# An antibody interface with a TusA family sulfurtransferase

The target is a TusA family sulfurtransferase from Endobacter medicaginis, and the binder is an antibody Fv. All structures and outcomes here are computed, so every statement about binding is a prediction from a modelled interface and not a measurement.

Target sequence: MQRMDPLLDLTAERCPMTFVRVRLALDSLPAPATLHVRLRDPQAVGNVTRSATALGCTVSAAAPRDDGDAVLTIRKPISSRQTG

Starting antibody: VH: EVKLHQSGAELVNPGASVKISCKAPGYTVAELLLEWVKQRPGHGLEWIGEIYPLFNVINYNEKFKDKATFTADTSSNTAYMQLSSLTSDDSAVYYCAKEAFKYWGQGTTVTVSS VL: DIELTQSPSSMYASLGERVTITCKASQDIMKLLNWFQQKPGKSPKTLIYHTSKLKDGVPSRFSGSGSGQDYSLIISSLEFEDMGIYYCLQLFDLPLTFGGGTKLELK

A model of the two together, with the target as the first chain:
Amino acid sequence: MQRMDPLLDLTAERCPMTFVRVRLALDSLPAPATLHVRLRDPQAVGNVTRSATALGCTVSAAAPRDDGDAVLTIRKPISSRQTG
Amino acid sequence: EVKLHQSGAELVNPGASVKISCKAPGYTVAELLLEWVKQRPGHGLEWIGEIYPLFNVINYNEKFKDKATFTADTSSNTAYMQLSSLTSDDSAVYYCAKEAFKYWGQGTTVTVSS
Amino acid sequence: DIELTQSPSSMYASLGERVTITCKASQDIMKLLNWFQQKPGKSPKTLIYHTSKLKDGVPSRFSGSGSGQDYSLIISSLEFEDMGIYYCLQLFDLPLTFGGGTKLELK
């Protein structure tokens, strides 16, 4: 029963490029989906959370990390229809 | 409907500190990315910073780094902003917000007396 | 810091008129822009988030559009209750920044 959800490691990236990378990954995933994102930059934690939330996703912790990195679990909801 | 409830108005002396609370009924504050905003007449709206307790993240606007301190108390499920060394420039309405600013608190008026 | 320039700074409009308010960012903000309405003595009320997403309970006469640096809030048919000050906010990069506001007055 292995986890099949992708992990995007952005620990070498800084805000706002971290959001750009997360947005590309979310756009490539079907709905619903789960994406895990590993971040080191505290500003990126805020930016990725705000932008994923604005896209209609939910954000939670995947697991606490001892090394100071944040791991976000971003859940892309079931898409009910396309809107502009 | 207000999703965030803030503490009441404050009248304080110059040089004092004030602590503003923000509650989100039905939510666990420690799991929220909470934003803090200042509004003065003639100065528009200014982002003070944010707190994300789940990840131990606090991001301050550099303009407010020495003025504002954010905390969250999990036992009372309450977020706080403390303002220190108050001057007349700190007289303003202060807001908390959540969910990428989709929801705003009702505001807390701070008046620094002369 | 990303600068948001709202236009106009104030305007008069008649009931039933189509109103357009613009917000120009100093750089591409990838549609991470909210619109708020504020009436005297009240907190900001979010109308639009992520450029074009209407917040629940907001009248459908409000809409938003834009991309890159150029964003607009549109009121299709002005109502008396729409008087107030309108602000944009970018959420793309820190520090988060607001536009200077647009005061919308009747007539």

The site is largely helical. One stretch runs from P42 to L55 and includes R50, while another contributes F19, V20 and R23. Beside them lie P16, in a loop, and the strand residues A61, A70 and L72.

Antibody residues carry H: for the heavy chain or L: for the light chain, and target residues have no prefix. Numbering is sequential along each chain and follows no antibody scheme. Each step starts from the best design so far and is compared with it.

## The heavy chain along the helix

Step 1 swaps L to D at position H:33 and E to D at position H:35. The modelled interaction gets much weaker. H:L33, in CDR-H1, lay against G46, T49 and R50, and H:E35 formed a salt bridge with R50. Neither aspartate keeps a steady contact. One replaces a nonpolar surface with a charge and the other probably falls short of the arginine, but their shares of the loss cannot be separated. Both swaps are dropped.

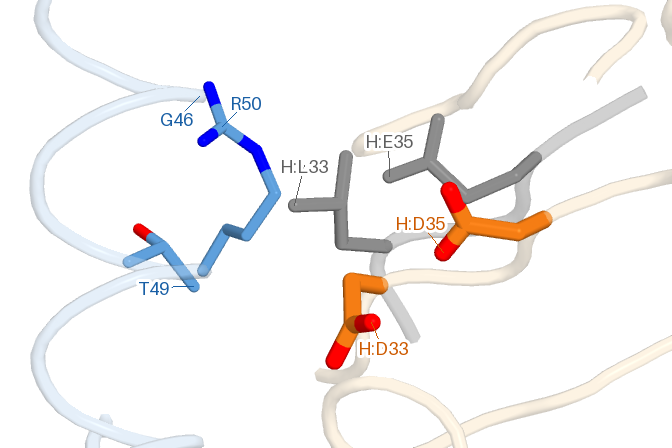
L to D at H:33 and E to D at H:35 near G46, T49 and R50, with old side chains gray, new ones orange and target residues blue. The close-ups each come from a single predicted structure, whose polar contacts are dashed; a bond that most other predictions lack is treated as absent in the text.

Step 2 changes N to L at position H:59, in CDR-H2, and predicted affinity is lower. The asparagine touched Q43 and donated a hydrogen bond to the backbone of P42. Leucine still touches Q43 but has no polar group to make that bond, which likely explains the loss. Asparagine stays.

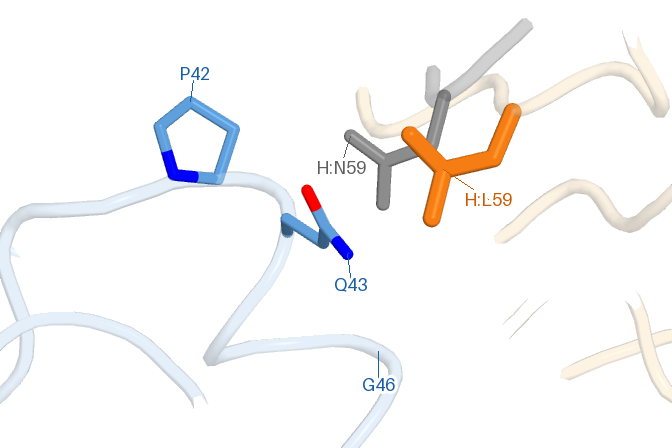
N to L at H:59, beside P42, Q43 and G46.

Step 3 combines Y to I at position H:52 with F to L at position L:92. The pair is predicted to weaken binding. H:I52 meets V45 and T49 just as the tyrosine did. In CDR-L3, however, L:F92 covered P16 and F19 and made a backbone hydrogen bond to N47, whereas leucine only grazes N47. Aromatic rings fit well against proline and phenylalanine, so this is the more visible loss, though neither swap is tested alone. Neither is kept.

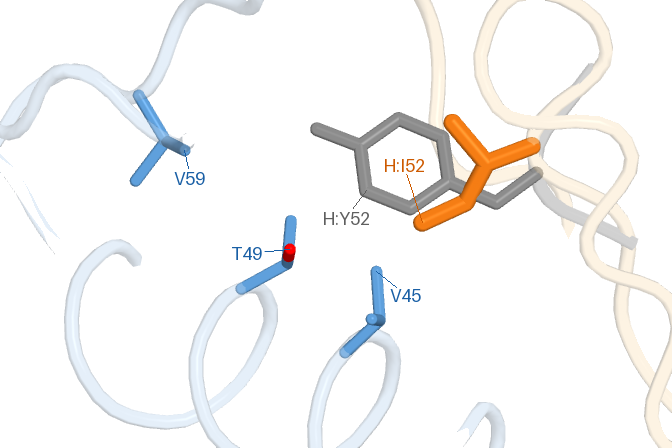
Y to I at H:52, shown with V45, T49 and V59.

In step 4, V to I at position H:57 is predicted to impair binding. Both side chains rest against P42 and V45, but the nearby bond from H:N59 to the P42 backbone disappears. The extra carbon may nudge CDR-H2 out of position, and valine is retained.

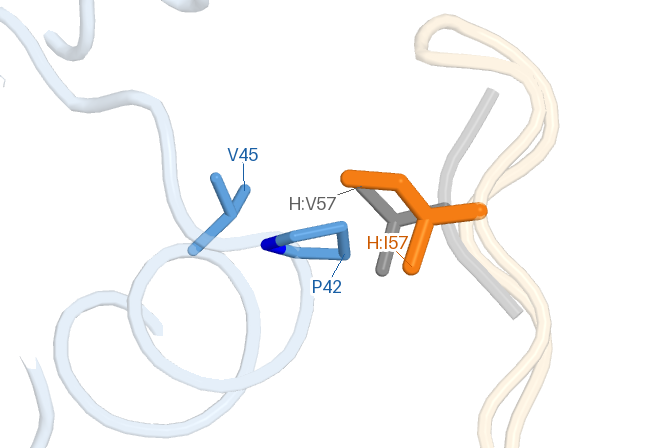
V to I at H:57, next to P42 and V45.

## The light chain along the helix

Step 5 makes the swap L to S at position L:94, and the modelled interaction gets stronger. The leucine leaned on Q43, while serine only brushes Q43, N47 and R50. The contacts alone do not explain the gain, although a small hydroxyl side chain plausibly suits these polar neighbours. L:S94 is carried forward.

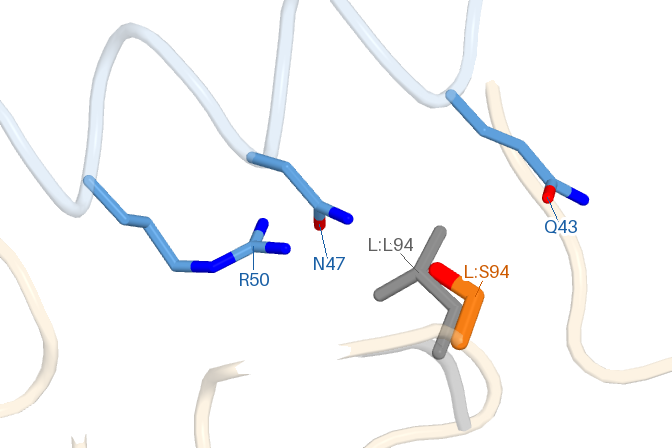
L to S at L:94, among Q43, N47 and R50.

Step 6 changes L to I at position L:91. This design is predicted to bind better. The leucine hardly reached R50, but with isoleucine the backbone at this position forms a hydrogen bond to it. L:D93 and L:S94 also gain hydrogen bonds to Q43, while H:N59 loses its contact there. Isoleucine branches close to the backbone, so it may favor a CDR-L3 shape that presents its polar groups well. The best design so far now holds both L:I91 and L:S94.

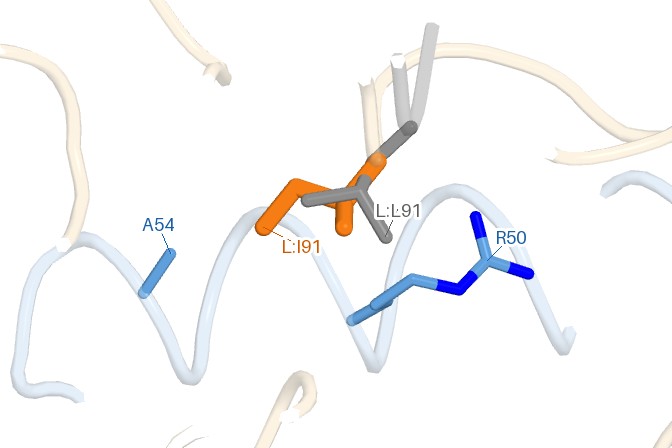
L to I at L:91, shown with R50 and A54.

Step 7 tries H to Y at position L:50, in CDR-L2, and leaves predicted affinity about the same. Tyrosine preserves the contacts with A54 and L55 and adds a hydrogen bond to R23. That bond may merely replace bonds to water, bringing little net benefit. Histidine remains.

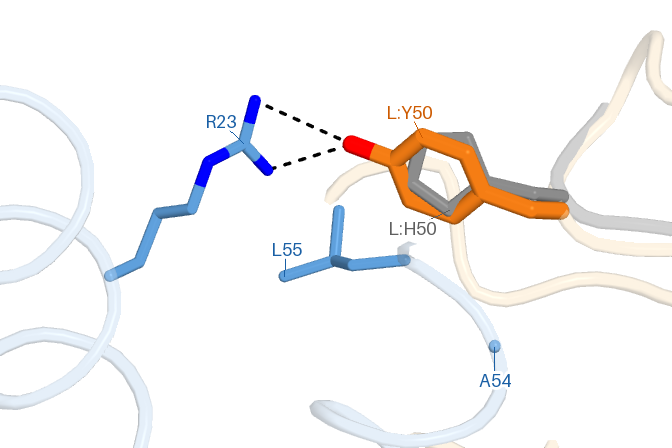
H to Y at L:50, near R23, A54 and L55.

## Around R50

Step 8 swaps A to Q at position H:100, in CDR-H3. Predicted affinity falls. Alanine sat against R50 and T53. Glutamine still touches R50 and hydrogen bonds to T53, but L:M30 loses contact with V20 elsewhere. The larger side chain may shift the antibody at a cost the new bond cannot repay. Alanine is kept.

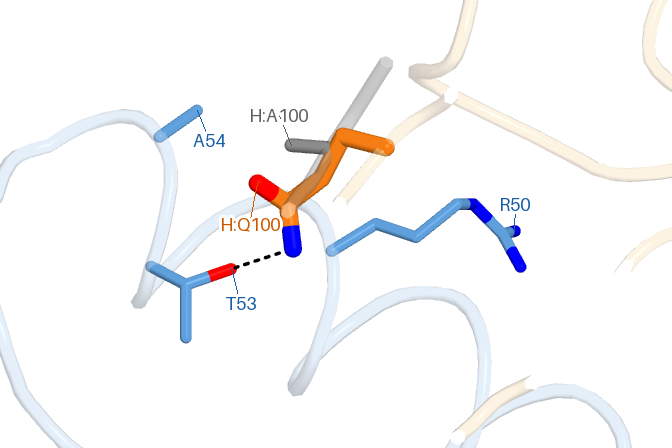
A to Q at H:100, beside R50, T53 and A54.

Step 9 pairs L to A at position H:33 with L to Q at position L:96. The design is predicted to bind far worse. L:Q96 touches R50 as the leucine did, but H:A33 has no lasting contact with the helix, and the salt bridge from H:E35 to R50 is lost. As in step 1, H:Y52 moves from V45 toward G46, perhaps into the space H:L33 vacates. The glutamine may also contribute to the loss, and both swaps are discarded.

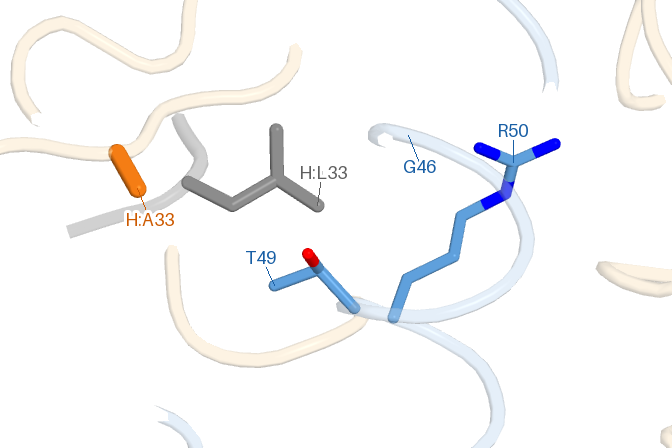
L to A at H:33, facing G46, T49 and R50.

In step 10, L to Y at position L:96 is predicted to weaken binding greatly. Tyrosine keeps the contact with R50 and adds a hydrogen bond to it. Other contacts rearrange: H:F101 now meets R50, but L:I91 loses its backbone bond to that arginine and H:A100 leaves T53. The ring seems to disturb an already close fit, so leucine stays.

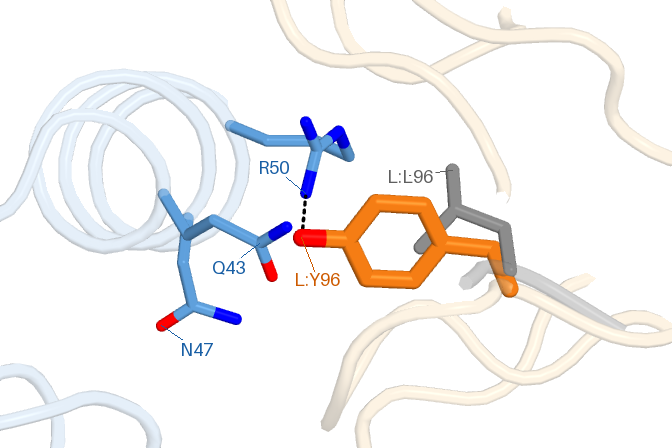
L to Y at L:96, shown with Q43, N47 and R50.

## The strand patch and the helix surface

Step 11 introduces L to N at position H:33 and F to N at position H:55. The modelled interaction gets weaker. H:N33 makes only a glancing contact with T49, much less than leucine offered. H:F55 spanned the nonpolar patch of V45, A61, A70 and L72, of which asparagine retains only V45. Polar amides are probably a poor match for these surfaces, though either swap could account for the result. Both are set aside.

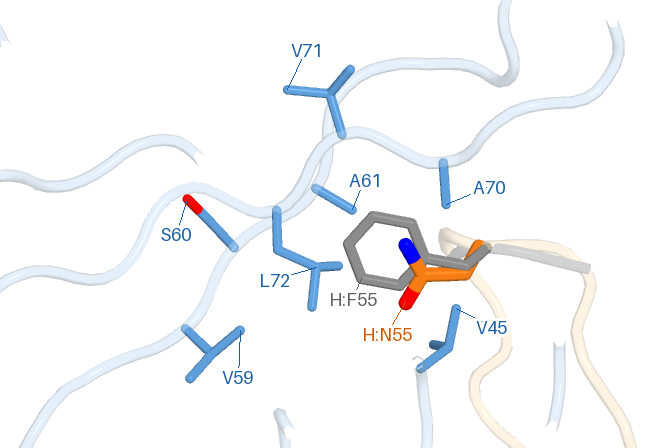
F to N at H:55, with target residues including V45, A61, A70 and L72.

Step 12 changes L to I at position L:32, in CDR-L1, with no clear change in predicted affinity. Isoleucine keeps the contacts with F19 and S51 and also reaches A54. The similar side chains appear interchangeable here, and the design keeps leucine.

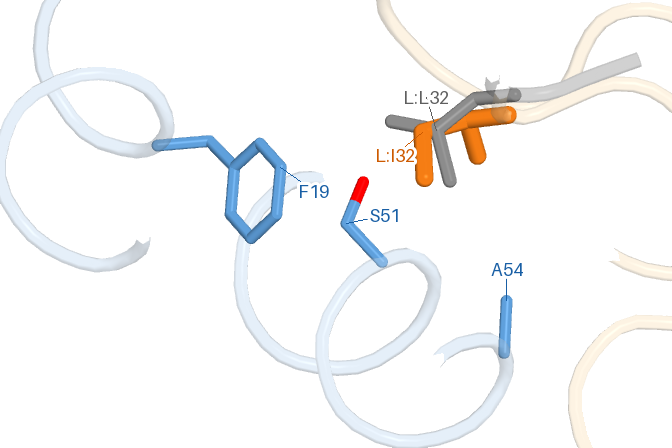
L to I at L:32, next to F19, S51 and A54.

Step 13 swaps A to R at position H:100, which is predicted to impair binding severely. Alanine fitted against R50 and T53, but with arginine the complex cannot be modelled reliably, so its new contacts are unknown. Crowding would fit the glutamine result too, and repulsion from R50 may add to it. Alanine again stays.

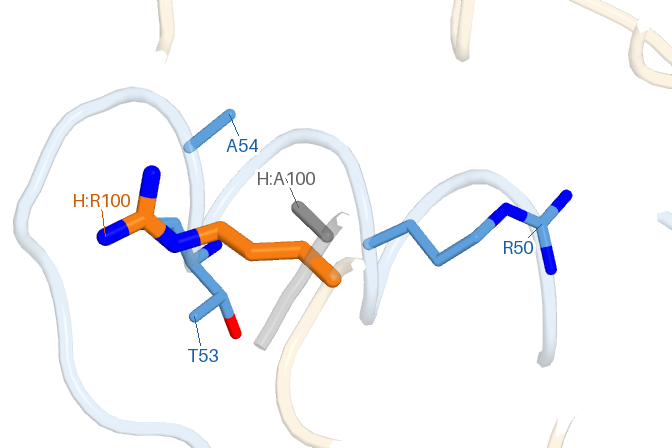
A to R at H:100, shown with R50, T53 and A54.

## The CDR-H2 and CDR-L1 flanks

Step 14 changes N to D at position H:59. Predicted affinity is much lower. Aspartate touches Q43 but, like leucine, cannot donate a hydrogen bond to the P42 carbonyl, and its negative charge may be repelled by that oxygen. L:D93 and the backbone of L:S94 also lose hydrogen bonds to Q43. The swap is not kept.

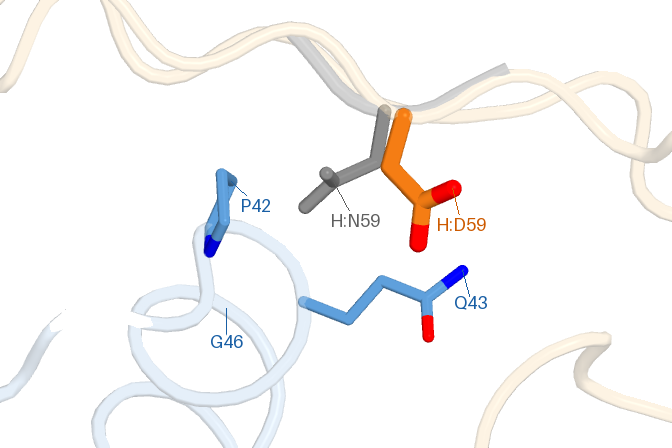
N to D at H:59, beside P42, Q43 and G46.

Step 15 combines F to I at position H:55 with L to N at position L:32. Together they are predicted to improve binding. H:I55 remains nonpolar but touches only A61 of the patch phenylalanine covered. L:N32 trades nonpolar contact with F19 and S51 for a hydrogen bond to S51. Elsewhere, H:N59 gains a bond to the Q43 backbone, and H:Y52 moves off V45 and T49. The new hydrogen bonds may outweigh the lost packing, but neither swap can be credited alone. Both are carried forward.

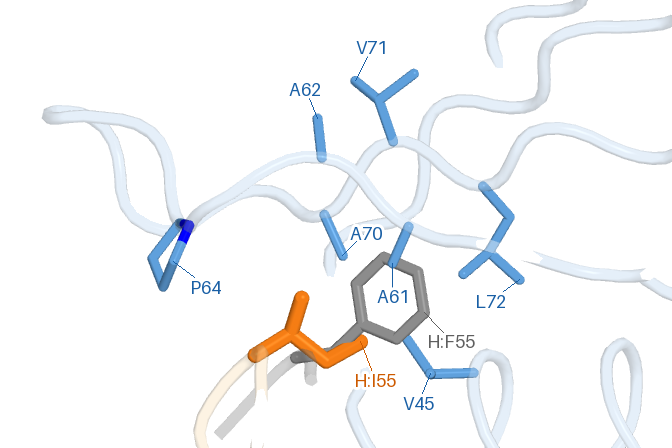
F to I at H:55, with target residues including V45, A61, A70 and L72.

## The resulting design

The best design overall comes from step 15 and differs from the start at H:I55, L:N32, L:I91 and L:S94. It is predicted to bind far better than the starting antibody, and its interface is modelled with confidence.

Final antibody: VH: EVKLHQSGAELVNPGASVKISCKAPGYTVAELLLEWVKQRPGHGLEWIGEIYPLINVINYNEKFKDKATFTADTSSNTAYMQLSSLTSDDSAVYYCAKEAFKYWGQGTTVTVSS VL: DIELTQSPSSMYASLGERVTITCKASQDIMKNLNWFQQKPGKSPKTLIYHTSKLKDGVPSRFSGSGSGQDYSLIISSLEFEDMGIYYCLQIFDSPLTFGGGTKLELK

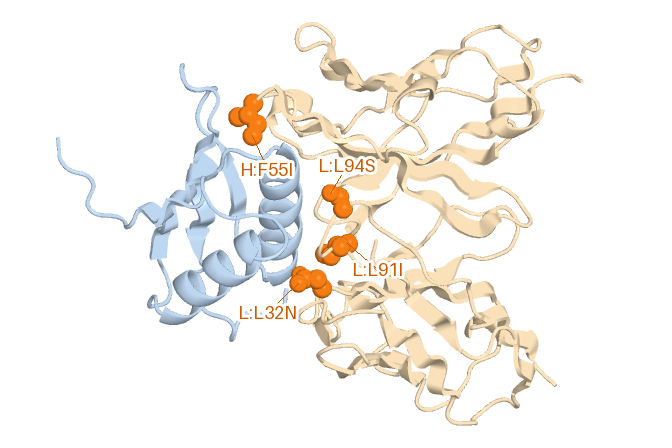
The whole final complex, with the target pale blue, the binder pale orange and side chains that differ from the start as orange spheres.

## What the target wants

The predictions favor a close fit around R50. H:E50 supplies a salt bridge, L:I91 a backbone hydrogen bond, and L:L96 and the small H:A100 a nonpolar surround. H:L33 covers the helix at G46 and T49, and every design that replaces it is predicted to bind worse, although each carries another swap.

Around P42, Q43 and N47, the predictions favor well-placed polar groups: a hydrogen bond donor at H:59, the aspartate at L:93 and a small serine at L:94. Nonpolar contacts flank these, with H:V57 against P42 and V45 and the ring of L:F92 over P16 and F19. The smaller, still nonpolar H:I55 at A61 is favored in combination with L:N32 bonding to S51.

The modelled results argue against long or positively charged side chains at H:100, tyrosine at L:96, extra bulk at H:57, and leucine or aspartate at H:59. An added hydrogen bond is not enough by itself, as tyrosine at L:50 or L:96 and glutamine at H:100 each make one without raising predicted affinity.